The surface our nanobody covers is a patch of beta strand and neighboring loop on a bacterial lactoylglutathione lyase-like lyase. It offers aliphatic and aromatic side chains, along with two lysines.

Here is the target: MLDHAILTVSNIEVSVAFYEAALKPLSIKFLAPYKGSDGHPDLWGFGTGKNIFFWLKHGKPHPEAIHLGFVAESNDVVDAFYKASIAAGAKENISPRARIEYYPGYYAADVFDPDGYSFEAVHKN

And here is the starting nanobody: QLQLVETGGGLVKPGGSLRLSCVVSGFDISYSLLAWVRQAPGKELEWVSDINAFVNEKYYADSVKGRFTISTDNAKNTLYLQMSSLKPEDTAVYYCARESMFIPGTYDYWGQGTQVTVSS

In silico complex, binder last:
Amino acid sequence: MLDHAILTVSNIEVSVAFYEAALKPLSIKFLAPYKGSDGHPDLWGFGTGKNIFFWLKHGKPHPEAIHLGFVAESNDVVDAFYKASIAAGAKENISPRARIEYYPGYYAADVFDPDGYSFEAVHKN
Amino acid sequence: QLQLVETGGGLVKPGGSLRLSCVVSGFDISYSLLAWVRQAPGKELEWVSDINAFVNEKYYADSVKGRFTISTDNAKNTLYLQMSSLKPEDTAVYYCARESMFIPGTYDYWGQGTQVTVSS
């Protein structure tokens, strides 16, 4: 099981605001800034409850290097995720639909974040 | 230099109240996860309560829910534990600690502790 991911973004303020809005339908919140020391970078942490599992770090983005999919609890949550992401300024990639090329119950939406990282919300029926 | 200093412990009768304070220096509590952890005589450390001070989200052990309230005063860089309806089983040394953002339930800095004794 994946414990955490760290995404390198060019503008922390922009990306924190973006992900706060885009991840809200998934019940994922901005939970903590982390001030680094002794050579450790600053991080900005998202998660649920006490579990912080999605972090932003300032630096040079590499949008072709990674794609992230987040679990959605229903097709309606996928729809809400897409709507919230577009309202927050995401570029559309794949609007909410069944992804039958994977299997008929795969329902997902993809967007690009401010640095061009693709990410999706997916519900597996 | 990171430092956490607890005060406010003492002897109190069952049903009484105390407020513990933890004055923090060396880091800003408003961006931190902070906890109260206690150790009764001859017992293991027991998590009591924690707070994500950044989002003001608070959590309590079942044994203290409804009787204890965790809070912060960011201007004073101070963590509090308001304890009420105290019971003899609340007798312990109470520590404040900074909780790890990476491994929940682990602590990287501790105070020296303050003794709370609940006795007739």

We number each chain sequentially, without an antibody scheme. All structures and rankings are predictions about the interface, untested by experiment.

At the outset, the binder's CDR1 touches target Pro33, CDR2 runs along that strand and forms salt bridges with target Lys29 and Lys50, and CDR3 reaches target Tyr34 and Trp55. Each variant is built from, and compared with, the best design so far, which we call the template.

## Variant 1

We begin with E57Y/F102V, which ranks far lower. In the template, binder Glu57 pairs with target Lys29, and Phe102 rests against target Tyr34 and Trp55. The variant cannot be placed reliably, so either loss could be responsible.

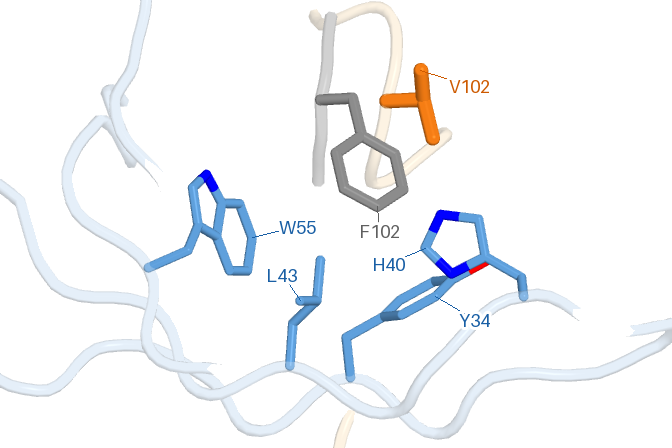
F102V, overlaid on the template's pose, near target Tyr34 and Trp55, with the old side chain gray, the new orange and target residues blue. Throughout, dashed lines are the polar contacts of just the one model drawn; only those that persist from model to model count as bonds in the text.

## Variant 2

E57R alone also ranks far lower. No dependable pose emerges, plausibly because arginine puts a positive charge where target Lys29 had a negative partner.

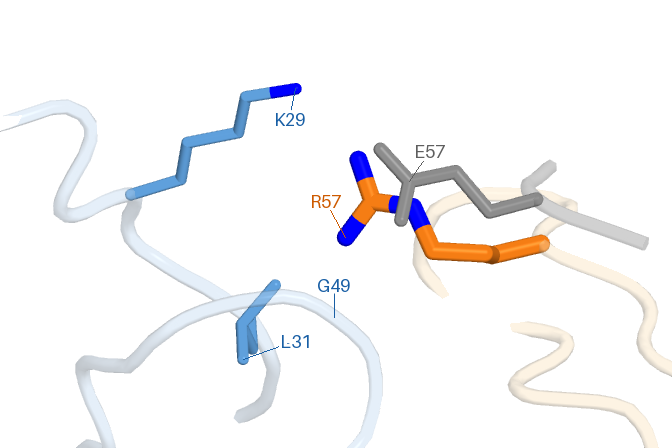
E57R beside target Lys29, Leu31 and Gly49.

## Variant 3

With N52I, the design ranks lower. The binder trades a hydrogen bond to target Leu31's backbone for nonpolar contact with that residue, while its Asp50 settles against target Lys50. Here the added packing may not repay the lost bond.

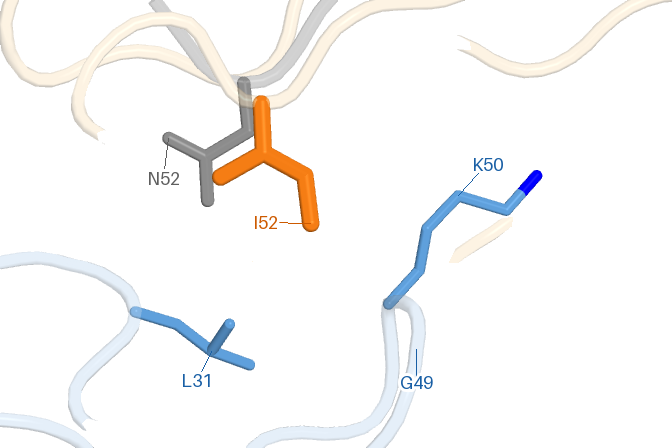
N52I near target Leu31 and Lys50.

## Variant 4

Y31N/N52I/E57D ranks higher and becomes the template. Binder Asn31 still touches target Pro33, the shorter Asp57 keeps the bridge to target Lys29, and Ile52 meets both target Leu31 and Lys50. Binder Phe54 and Tyr59 also gain target Ala32 and Gly49, respectively. Since N52I alone ranks lower, its effect may depend on its neighbors, but we cannot apportion the credit.

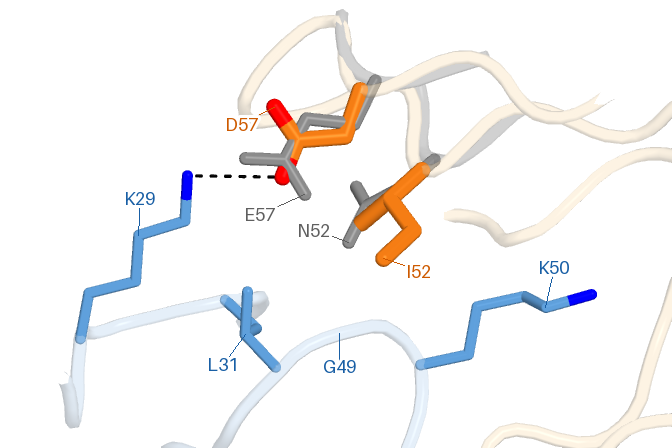
N52I and E57D with target Lys29, Leu31 and Lys50.

## Variant 5

Next comes D50W/D57Y/M101F, ranking far lower. Aromatic rings replace the acidic partners of both target lysines, plus a flexible methionine that touches target Ala32, Tyr34, Ile52 and Trp55. With no trustworthy pose, lost charge and added bulk both remain suspects.

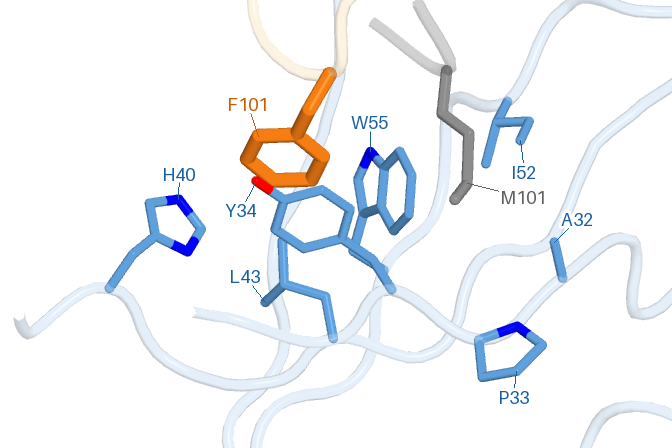
M101F, overlaid on the template's pose, among target Ala32, Tyr34, Ile52 and Trp55.

## Variant 6

N31P/D50Y ranks much lower. Binder Pro31 stays on target Pro33, while Tyr50 touches target Lys50 but cannot pair with its charge. Binder Glu99 takes over that salt bridge, yet Tyr59 and Pro104 lose the lysine, suggesting that the whole arrangement around it matters.

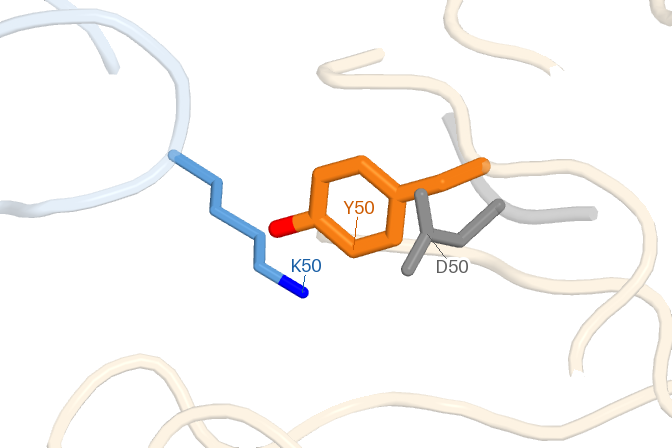
D50Y next to target Lys50.

## Variant 7

The single mutation F54R ranks higher, and we carry it forward. The phenylalanine lay against target Phe30, Ala32 and Pro33; arginine lies along Phe30 and Leu31 and forms a salt bridge with target Glu20. Binder Val55 also gains target Lys29, and Met101 gains target Pro33. Arginine may suit this spot by combining a long nonpolar stem with a charged tip.

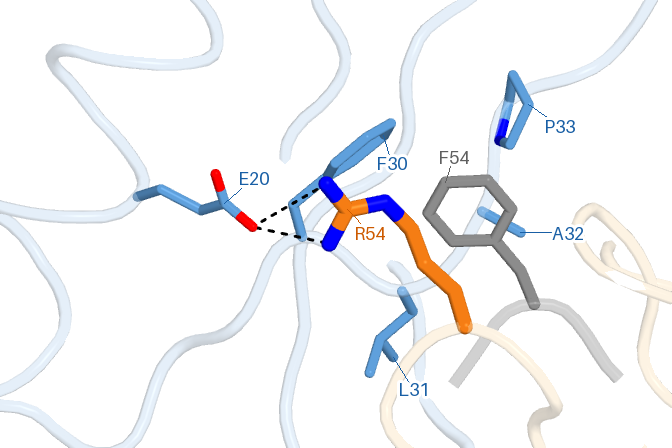
F54R with target Glu20, Phe30 and Leu31.

## Variant 8

Against this new template, N31Y/V55T/M101L ranks lower. Binder Tyr31 keeps target Pro33, but Thr55 only grazes the strand that valine covered, and Arg54 loses target Leu31. Leu101 gives up target Pro33 and Trp55. Packing thins in several places, so no single mutation takes the blame.

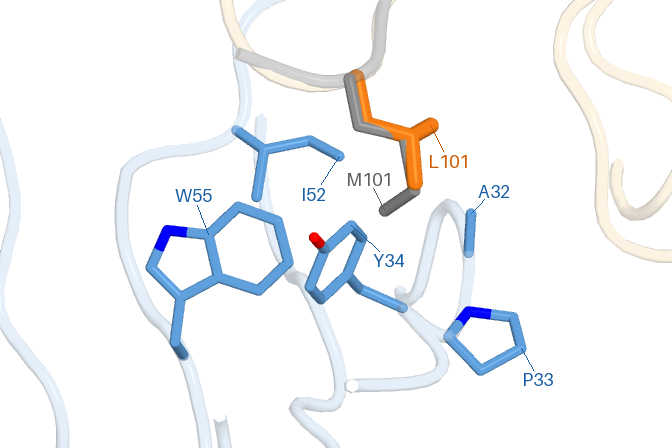
M101L among target Ala32, Pro33, Tyr34, Ile52 and Trp55.

## Variant 9

For R54E/F102Y, the rank is far lower, and the pose is uncertain. Glutamate may repel target Glu20, the arginine's partner, while tyrosine adds a hydroxyl to the ring that sat against target Tyr34 and Trp55.

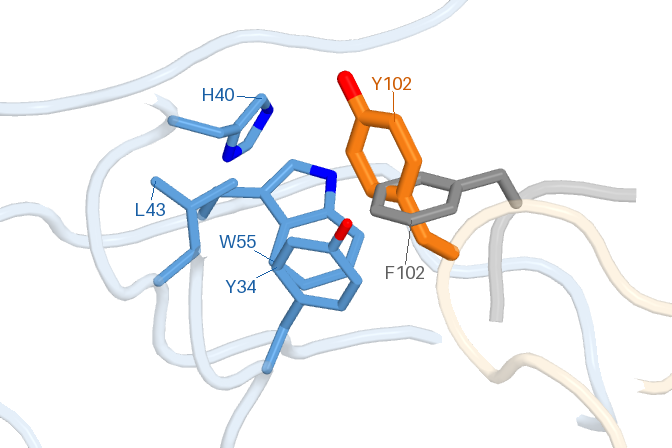
F102Y near target Tyr34, His40, Leu43 and Trp55.

## Variant 10

I52Y/R54N likewise ranks far lower. Binder Tyr52 broadens its contacts and hydrogen-bonds to target Lys50's backbone, and Tyr59 bonds to that of target Gly49. But Asn54 loses the Glu20 bridge and only skims the strand, while binder Val55 and Met101 shed contacts. The losses apparently outweigh the new bonds.

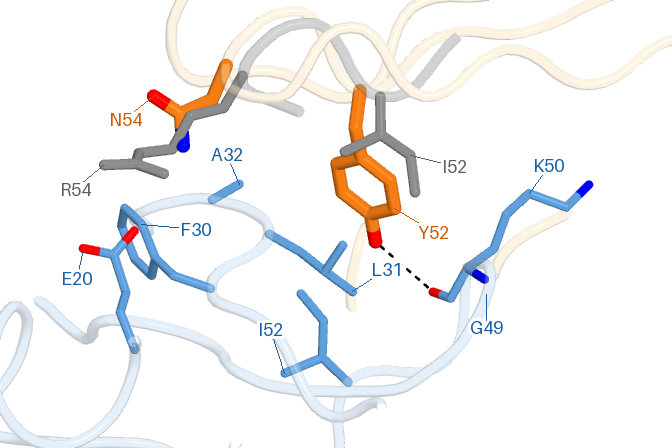
I52Y and R54N with target Glu20, Phe30, Leu31 and Lys50.

## Variant 11

Now take I52L, which ranks lower. Leucine touches target Leu31 and Lys50 just as isoleucine does, and binder Leu33 gains Lys50. However, Arg54 loses target Leu31 and Met101 loses target Trp55, so the different branching may shift the wider fit.

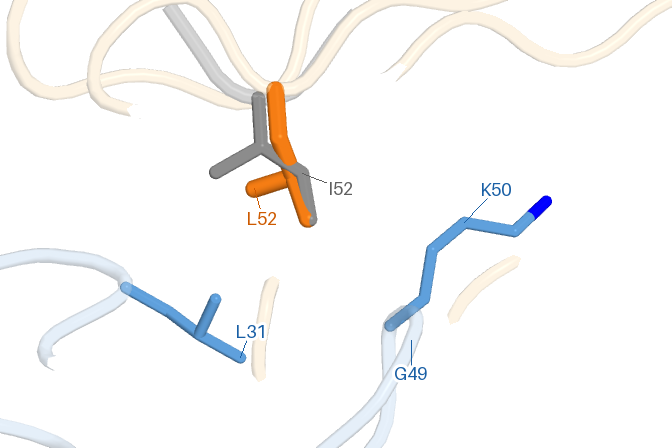
I52L beside target Leu31 and Lys50.

## Variant 12

The pair I52R/P104Q ranks lower. Binder Arg52 leaves target Leu31 and brings its positive charge close to target Lys50, while binder Asp50 loses its packing on that lysine. Gln104 keeps proline's contact with Lys50 and adds a hydrogen bond to its backbone, perhaps too little to offset repulsion.

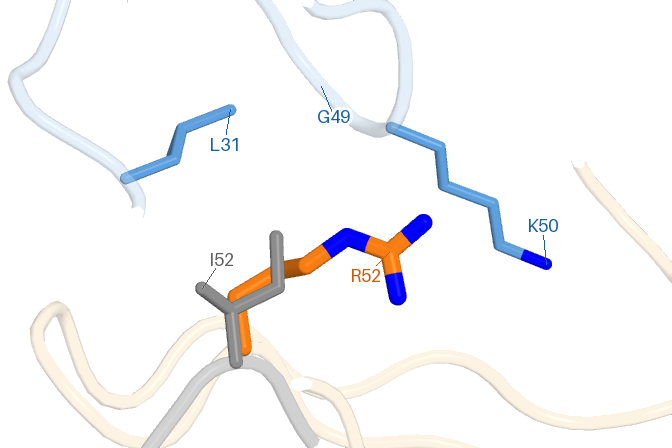
I52R near target Leu31 and Lys50.

## Variant 13

On its own, Y59D ranks far lower. The tyrosine covered target Gly49 and Lys50, whereas aspartate finds no lasting contact, and binder Asp57 loses its bridge to target Lys29. The ring may help hold this part of CDR2 in place.

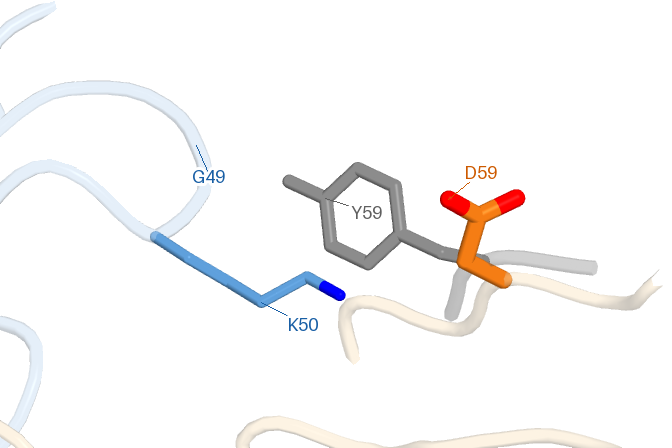
Y59D with target Gly49 and Lys50.

## Variant 14

I52V ranks about level, so the template keeps isoleucine. The smaller valine retains target Leu31 but no longer reaches Lys50, which suggests that this second contact is dispensable.

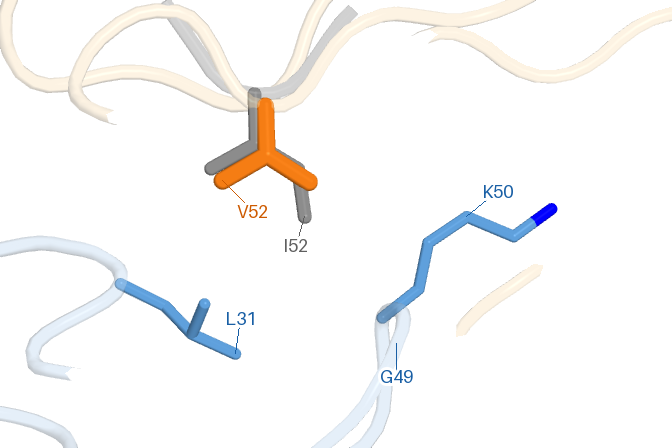
I52V next to target Leu31 and Lys50.

## Variant 15

With N31R/D50N, the design ranks much lower. Binder Arg31 still meets target Pro33, but Asn50 hardly reaches target Lys50, and Pro104 loses that lysine too. Asparagine is about the size of aspartate, so the missing charge is a likely cause, though it is not tested alone.

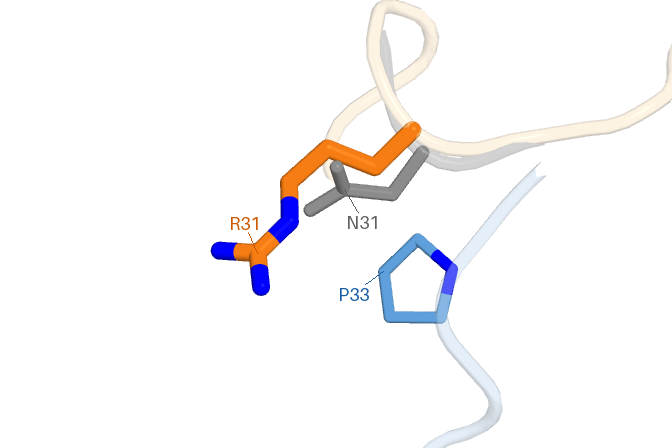
N31R beside target Pro33.

## Variant 16

Y59Q/M101Y ranks far lower. Binder Gln59 merely brushes target Lys50, and Tyr101 keeps target Ala32 and Ile52 but loses Pro33, Tyr34 and Trp55. Binder Glu99 gains a bridge to Lys50, yet Asp57's bridge to target Lys29 disappears, as it does with Y59D.

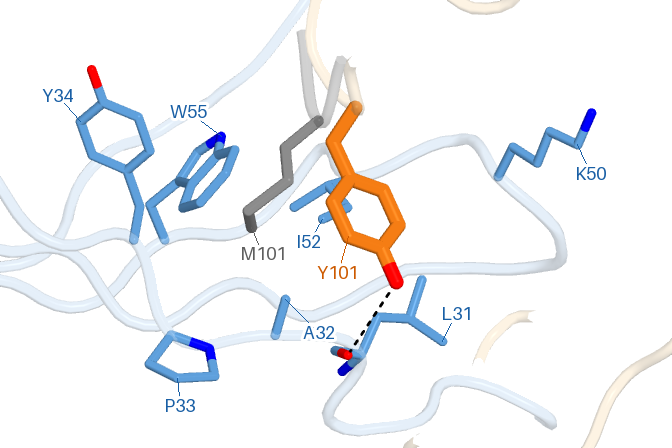
M101Y among target Ala32, Tyr34, Ile52 and Trp55.

## Variant 17

Then I52Y/D57P ranks far lower, with no convincing pose. Proline removes target Lys29's partner and constrains the backbone, while tyrosine adds bulk where isoleucine met target Leu31 and Lys50. Either could disturb the fit.

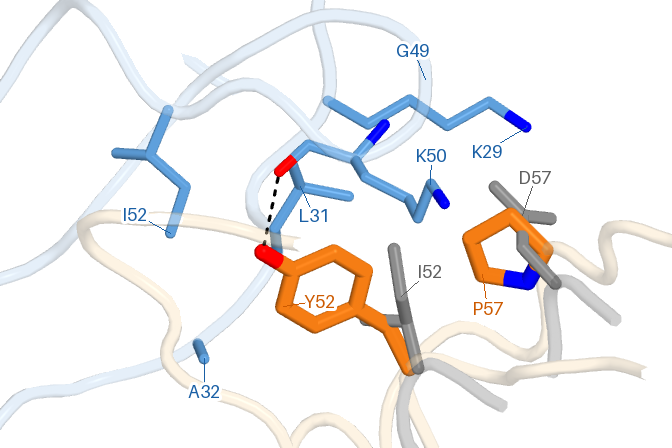
I52Y and D57P with target Lys29, Leu31 and Lys50.

## Variant 18

L33M/M101L ranks higher and becomes the template. Binder Leu33 only grazed target Ala32, whereas Met33 lies against target Lys50. Leu101 holds target Ala32, Tyr34 and Ile52 but releases Pro33 and Trp55. Methionine's longer reach at position 33 may explain the gain, although neither mutation is tested alone.

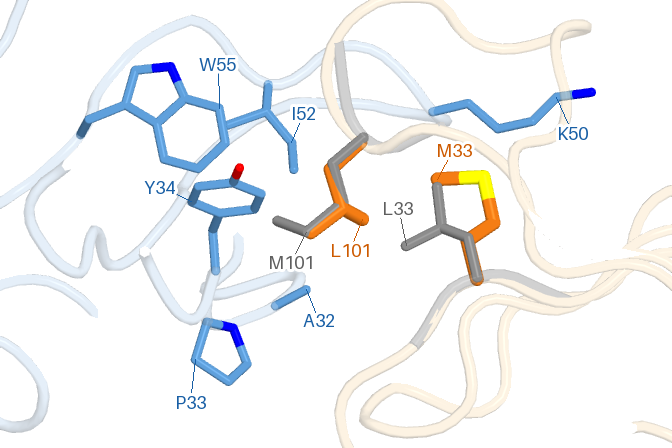
L33M and M101L with target Ala32, Tyr34, Lys50 and Ile52.

## What this surface asks for

The best design overall carries Y31N/L33M/N52I/F54R/E57D/M101L. It ranks far higher than the start, and its interface is predicted with confidence.

Its sequence is: QLQLVETGGGLVKPGGSLRLSCVVSGFDISNSMLAWVRQAPGKELEWVSDIIARVNDKYYADSVKGRFTISTDNAKNTLYLQMSSLKPEDTAVYYCARESLFIPGTYDYWGQGTQVTVSS

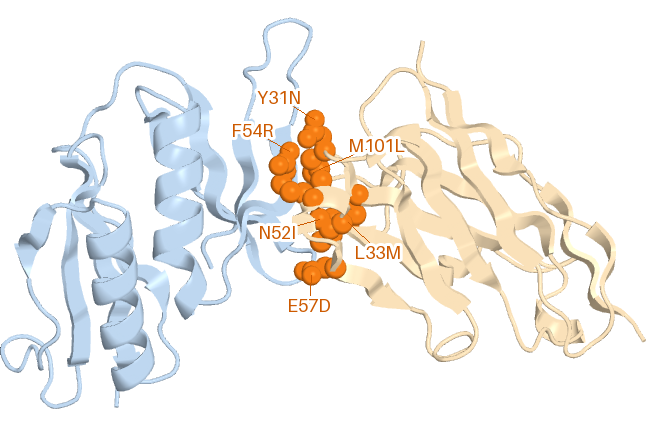
The final complex, with the target pale blue, the binder pale orange and side chains that differ from the start as orange spheres.

So what do the predictions favor? First, an acidic partner for each target lysine: binder Asp50 for Lys50 and Asp57 for Lys29. They also favor surrounding target Lys50 with binder Met33, Tyr59 and Pro104. In the later templates, binder position 52 does best with a compact, beta-branched isoleucine or valine against target Leu31.

Along the strand, they favor binder Arg54 on target Phe30 and Leu31, with Val55 beside it. Arginine's bridge to target Glu20 is not seen in the final model, so we should not count on it. Binder Leu101 or Met101, together with Phe102, supplies nonpolar cover around target Tyr34, while binder position 31 touches target Pro33 with every side chain tried.

The predictions argue against removing either acid, placing arginine at binder position 52 or 57 next to a target lysine, or trading Tyr59 for a smaller polar residue. Aromatic rings at binder positions 50, 52 and 101 also look unfavorable, though we see them only alongside other mutations.